Biochemist: The target is the CRISPR-associated endoribonuclease Cas2 from an unclassified Bacteroidota, or possibly one domain of it: MNNVIIVTYDISNNKTRTHFSKFLEKYGVRVQFSVYEIQNSKRILDIVQNAIQAKFKKRFESGDSVYLFKANHNDTIRYGSAALIDKDLIIL

The starting antibody Fv is: VH: QVQLVQSGAEVRKPGASVKVSCKASGDDLTIEEVSWVRQAPGQGLEWMGSIWLGTDLTAYAQKFQGRVTITADESTSTAYMELSSLRSEDTAIYYCARELLSILILDSWGKGTLVTVSS VL: DIQMTQSPSTLSASIGDRVTITCRASEGISNLLAWYQQKPGKAPKLLIYKASTLDSGAPSRFSGSGSGTDFTLTISSLQPDDFATYYCQQTFTETWTFGGGTKLEIK

Structural biologist: All the structures and binding effects we discuss come from computation rather than measurement.

Biochemist: Numbering sequentially along each chain, the first step is VH E99L, in CDR-H3, where the glutamate forms a salt bridge with target K55. Would the complex be more or less stable?

Structural biologist: About equally stable, by prediction, so the starting design remains the current lead. The variant has no reliable pose. Leucine cannot form a salt bridge, which suggests that this one adds little in the starting design.

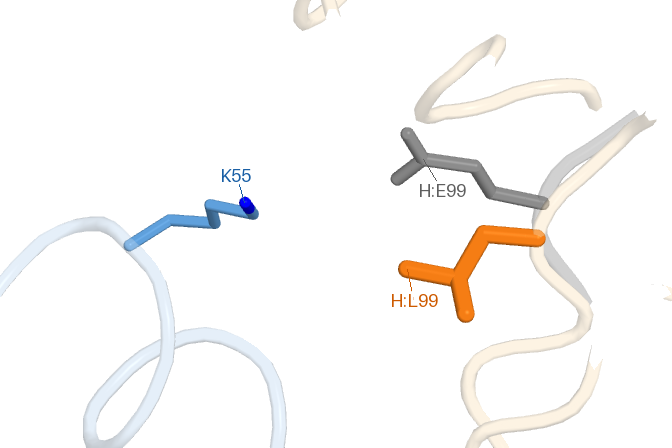
VH E99L is shown near target K55, with the old side chain gray, the new one orange and target residues blue. Here and below, any dashes link polar atoms that lie close in one sampled model; the description keeps to bonds found in a majority of the models.

Biochemist: VH E33, in CDR-H1, also makes a salt bridge with target K55 and rests against it. Does E33Y impair binding?

Structural biologist: No, predicted binding improves greatly, and this becomes the current lead. Tyrosine gives up the salt bridge but still lies against K55, whose long hydrocarbon stem probably suits a ring. Other contacts shift too: VH W52 leaves target F56 and gains H19 and K22, VL L32 meets target Q53, and VL E94 loses target K58.

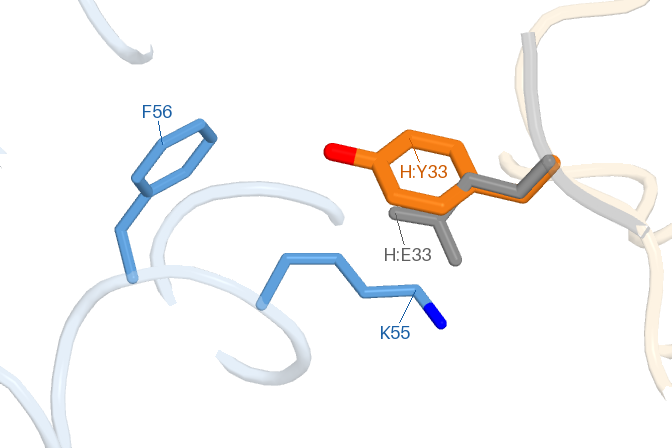
VH E33Y is shown with target K55 and F56.

Biochemist: So VH W52, in CDR-H2, now touches target H19, K22 and F23. Is the W52F variant a tighter or a looser binder?

Structural biologist: Tighter, as modelled, and the mutation is carried forward. Phenylalanine keeps target K22 and F23 and trades H19 for K26, while VL W96 picks up target K55. The smaller ring may fit more easily against this helical surface.

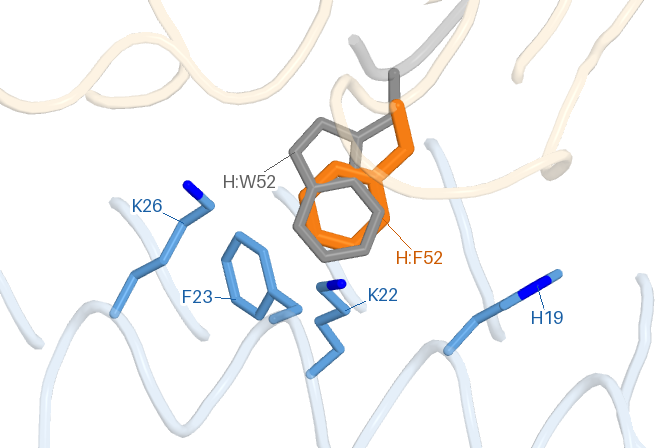
VH W52F is shown with target H19, K22, F23 and K26.

Biochemist: VL F92, in CDR-L3, leans on target Q53 and hydrogen-bonds to it through the backbone. Which way does F92Y move binding?

Structural biologist: Sharply downward in the prediction, so phenylalanine stays. The variant cannot be placed with confidence, and the contacts don't explain why one added hydroxyl costs so much here.

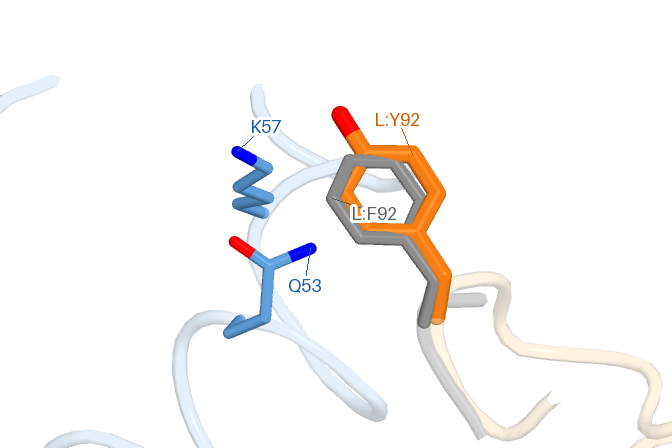
VL F92Y is shown with target Q53 and K57, the variant laid onto the earlier design's pose.

Biochemist: VH T55, in CDR-H2, sits against target H19. Up, down or flat after T55V?

Structural biologist: Computed binding is far down, and the current lead stands. The Fv adopts a different pose, with the valine against target N50 and A51. Valine is about threonine's size, so a wholly greasy branched side chain may suit the original spot poorly, though the changed pose makes that uncertain.

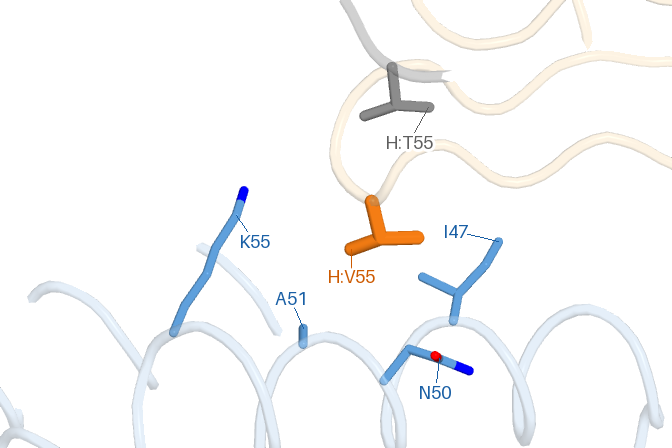
VH T55V is shown with target I47, N50, A51 and K55, the old binder laid onto the new pose.

Biochemist: VL T95, in CDR-L3, has no consistent contact with the target. Would T95P make the complex more or less stable?

Structural biologist: Much less stable, the prediction says, so it is dropped. Proline makes no steady contact either, yet VH E32 swaps target Y27 for a salt bridge with K26, VH F52 loses target K22, and VH Y33 gains target H19. Proline restricts the backbone, so it may reshape the loop and shift how the whole Fv sits.

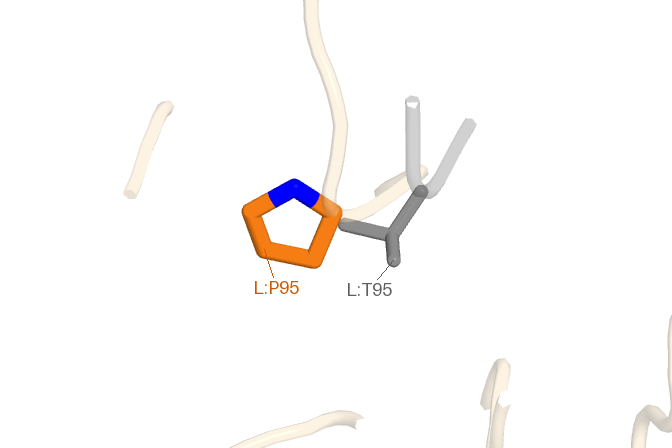
VL T95P is shown, with no target residue close enough to be drawn.

Biochemist: VH L57, in CDR-H2, nestles against target H19, F56 and R59. Does L57D impair binding?

Structural biologist: No, it improves predicted binding and joins the current lead. Aspartate gives up F56, but hydrogen-bonds to H19, still touches it, and forms a salt bridge with R59. A carboxylate plausibly suits a histidine and an arginine better than leucine does. VH Y33 also gains target F23 and H19, with a hydrogen bond to the latter, while VH D56 loses its bond to H19 and VL W96 leaves target K55.

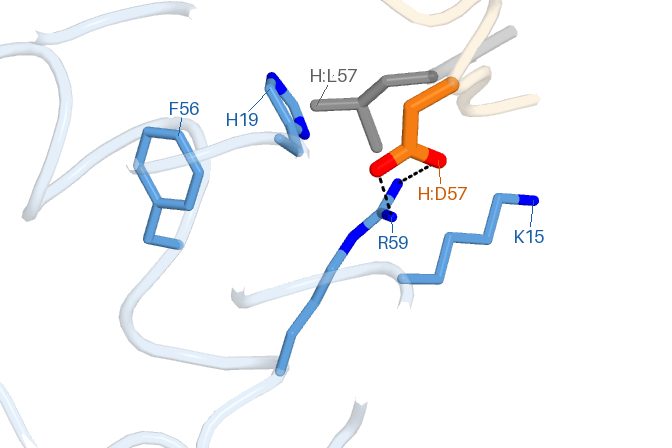
VH L57D is shown with target K15, H19, F56 and R59.

Biochemist: That leaves VH Y33 against target H19, F23 and K55, hydrogen-bonded to H19. Is Y33Q tighter or looser?

Structural biologist: Far looser by prediction, with no dependable pose, so tyrosine stays. Glutamine can form hydrogen bonds, but it presumably lacks the broad, flat surface needed to span those three residues.

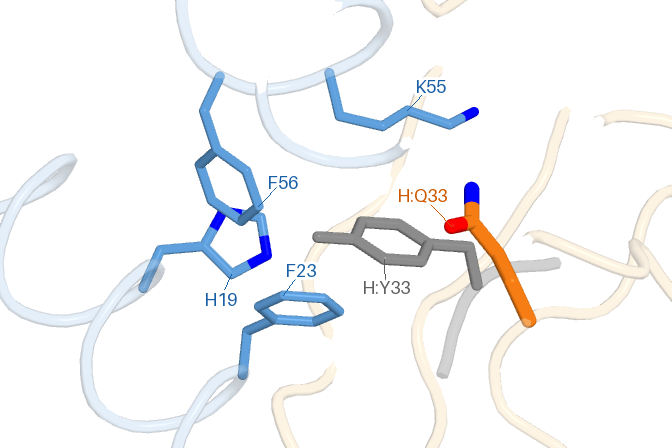
VH Y33Q is shown with target H19, F23, K55 and F56.

Biochemist: VH L104, in CDR-H3, lies against target N50 and A54. In which direction does L104S take binding?

Structural biologist: Steeply downward, as computed, and we keep leucine. No convincing pose emerges. Serine is small and polar, and probably cannot cover the patch of helix around target A54.

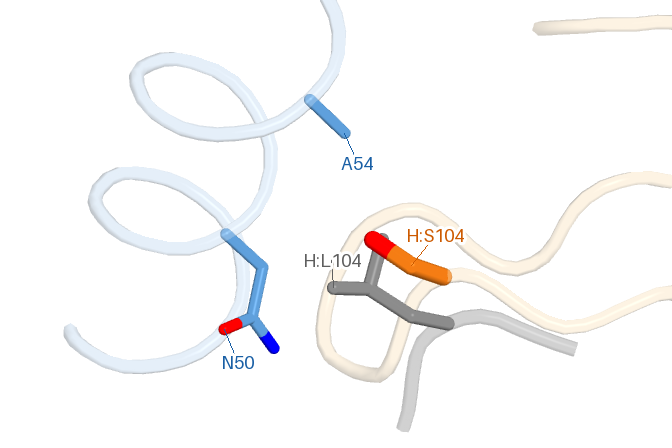
VH L104S is shown with target N50 and A54, the variant laid onto the earlier design's pose.

Biochemist: VL F92Y comes up again, now with VH D57 present. The phenylalanine still has its packing and backbone hydrogen bond with target Q53. Up, down or flat?

Structural biologist: Flat in this prediction, so the current lead is unchanged. Tyrosine preserves both interactions. Only VH L57D separates the two backgrounds, so perhaps its polar contacts steady the pose enough to tolerate the hydroxyl. A mutation's outcome can depend on the rest of the binder.

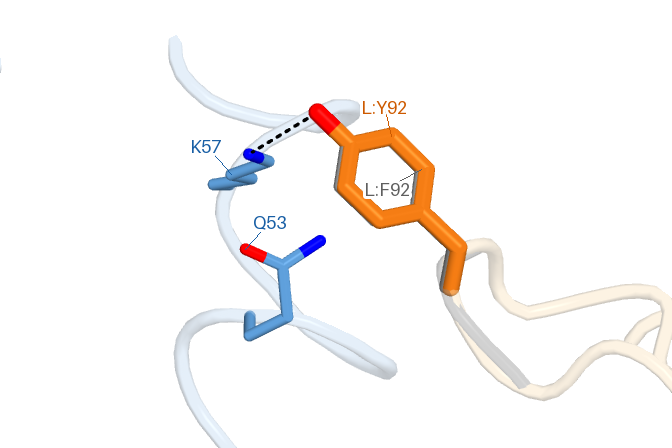
VL F92Y is shown with target Q53 and K57.

Biochemist: VH E99 still has its salt bridge with target K55. Would E99D leave the complex more or less stable?

Structural biologist: It is predicted to be far less stable, with no trustworthy pose, and glutamate stays. Aspartate keeps the charge but may be too short to reach K55, leaving that charge unpaired. Leucine made little difference in the starting design, though, so we can't conclude that the salt bridge is essential.

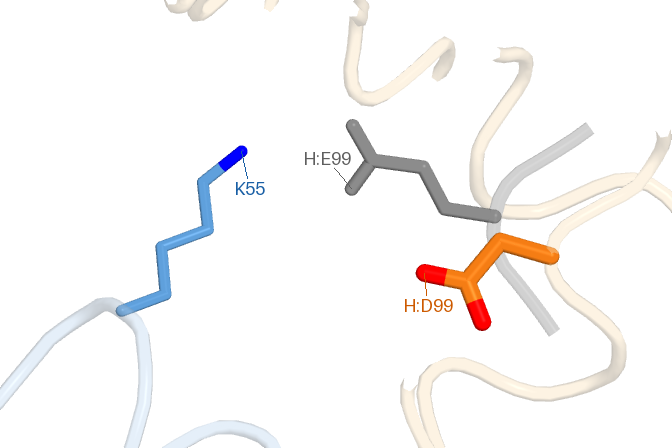
VH E99D is shown with target K55.

Biochemist: VL L32, in CDR-L1, touches target Q53. Does L32H impair binding?

Structural biologist: Yes, modelled binding is badly impaired, so it isn't kept. The pose is uncertain, but a rigid, polar ring may fit against Q53 less well than leucine does.

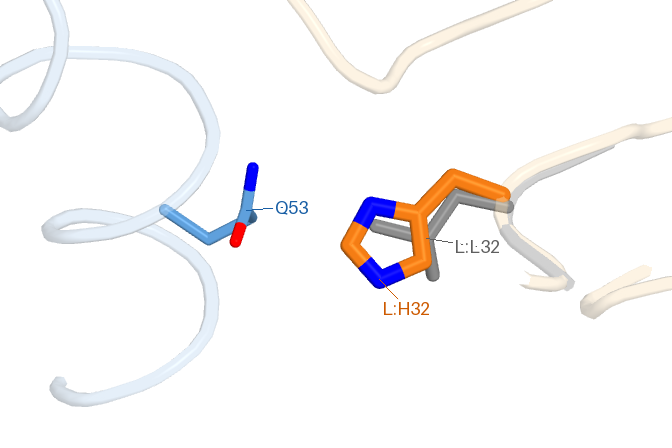
VL L32H is shown with target Q53, the variant laid onto the earlier design's pose.

Biochemist: Next is VL F92G, at the residue whose ring and backbone both engage target Q53. Tighter or looser?

Structural biologist: Much looser in the prediction, without a settled pose, and the current lead holds. Glycine could still offer a backbone hydrogen bond, so the likelier causes are the missing ring and a floppier loop. That fits with tyrosine being tolerated in this same background.

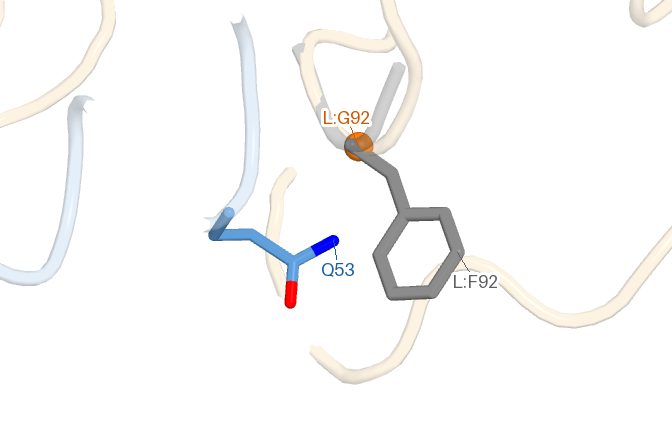
VL F92G is shown with target Q53, the variant laid onto the earlier design's pose.

Biochemist: In the current lead, VH T55 rests on target T18 and K22. Which way does binding go with T55A?

Structural biologist: Neither way, as computed, so threonine remains. Alanine only grazes K22, which suggests that threonine's contacts and hydroxyl contribute little here. The large predicted loss with valine, in an earlier background, may therefore reflect what valine adds more than what it removes.

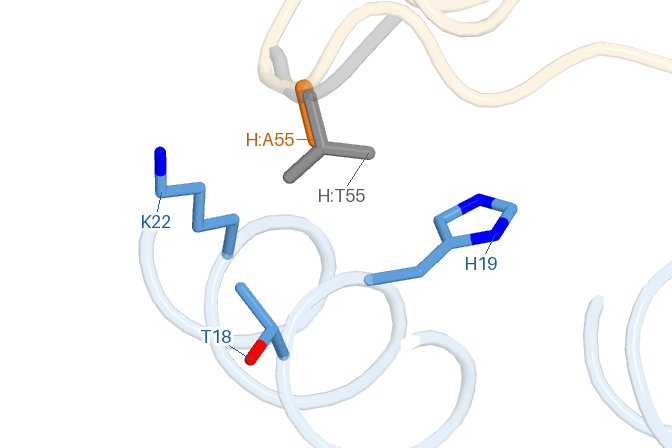
VH T55A is shown with target T18, H19 and K22.

Biochemist: VH F52 now contacts target H19, K22, F23 and K26. Up, down or flat after F52L?

Structural biologist: Predicted binding is down a long way, so phenylalanine stays. Leucine retains only F23. In addition, VH Y33 loses target H19 and VH E32 loses target K26. Taken with the tryptophan result, this suggests that the site favors an aromatic ring of moderate size, which may also help seat its neighbours.

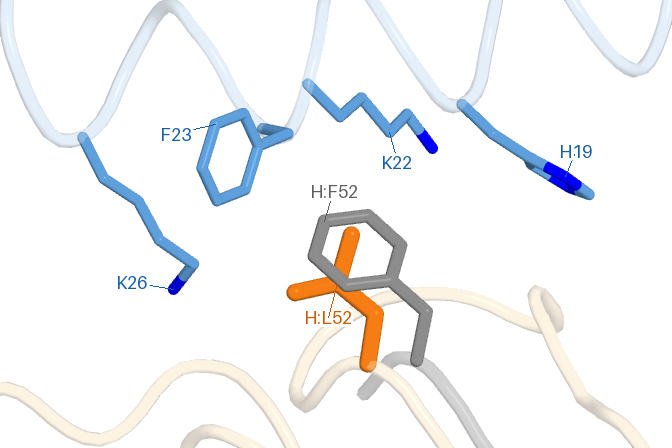
VH F52L is shown with target H19, K22, F23 and K26.

Biochemist: Then there is VH Y33P, replacing the tyrosine that spans target H19, F23 and K55 and hydrogen-bonds to H19. More or less stable?

Structural biologist: Far less stable, as modelled, and it is set aside. Proline barely reaches K55, and VH E32 loses target K26 and Y27. VH S50, VH F52 and VL E94 all gain contacts with target K55, but these evidently don't compensate. As with glutamine, the missing ring is the likely cause, and proline may also distort CDR-H1.

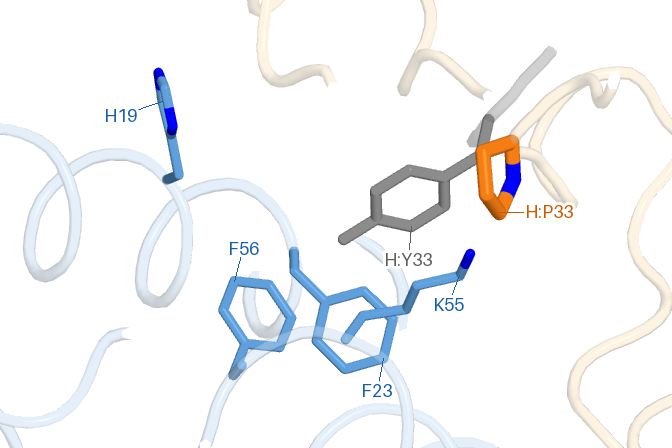
VH Y33P is shown with target H19, F23, K55 and F56.

Biochemist: VL E94, in CDR-L3, has a salt bridge with target R59 and a backbone-to-backbone hydrogen bond with target A54. Does E94Y impair binding?

Structural biologist: Yes, predicted binding is impaired, though less severely, and glutamate stays. Tyrosine keeps the backbone bond and lies against target K58, but the salt bridge is gone. VH Y33 and F52 also lose target H19, while VH T55 gains it. Pairing with R59 seems to be worth more than a ring against K58.

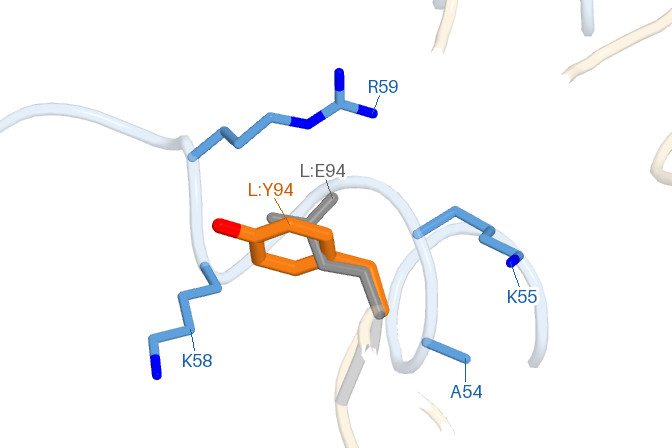
VL E94Y is shown with target A54, K55, K58 and R59.

Biochemist: Which design comes out best overall?

Structural biologist: The one carrying VH E33Y, W52F and L57D, with VL unchanged. It is predicted to bind far better than the starting design, and its interface is modelled with confidence: VH: QVQLVQSGAEVRKPGASVKVSCKASGDDLTIEYVSWVRQAPGQGLEWMGSIFLGTDDTAYAQKFQGRVTITADESTSTAYMELSSLRSEDTAIYYCARELLSILILDSWGKGTLVTVSS VL: DIQMTQSPSTLSASIGDRVTITCRASEGISNLLAWYQQKPGKAPKLLIYKASTLDSGAPSRFSGSGSGTDFTLTISSLQPDDFATYYCQQTFTETWTFGGGTKLEIK

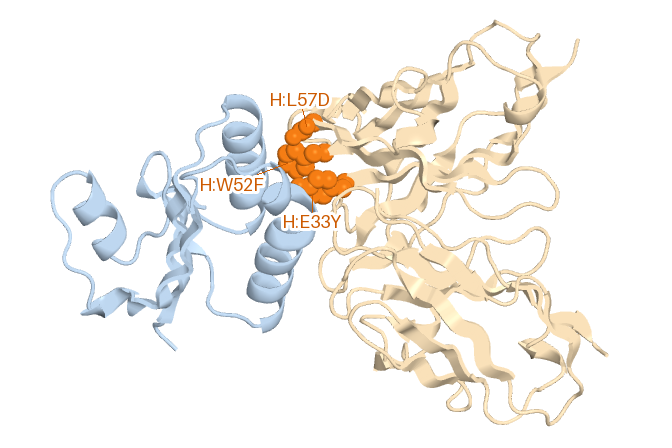
The whole final complex is shown, with the target pale blue, the binder pale orange and the side chains that differ from the start as orange spheres.

Biochemist: So what does this target want from a binder?

Structural biologist: The predictions favor aromatic rings on its helical surface: tyrosine at VH 33, spanning target H19, F23 and K55, and phenylalanine at VH 52, against target H19, K22, F23 and K26. They favor acidic side chains around target R59, namely aspartate at VH 57, which also hydrogen-bonds to target H19, and glutamate at VL 94. Near target N50, Q53 and A54, they favor leucines at VH 104 and VL 32 and a ring at VL 92, where phenylalanine is the safer choice.

VH E32, T58, L101 and S102 also contact the target, but no step probes them. VH 55 tolerates alanine, and at VH 99 glutamate is favored over aspartate for pairing with target K55.

The predictions argue against losing the rings at VH 33, VH 52 or VL 92, making either of those leucines polar, or placing valine at VH 55. They also disfavor proline at VL 95, even though that position makes no steady contact. Finally, a lysine-rich surface doesn't call for acid everywhere: the largest predicted gain comes from trading a salt bridge for a tyrosine ring.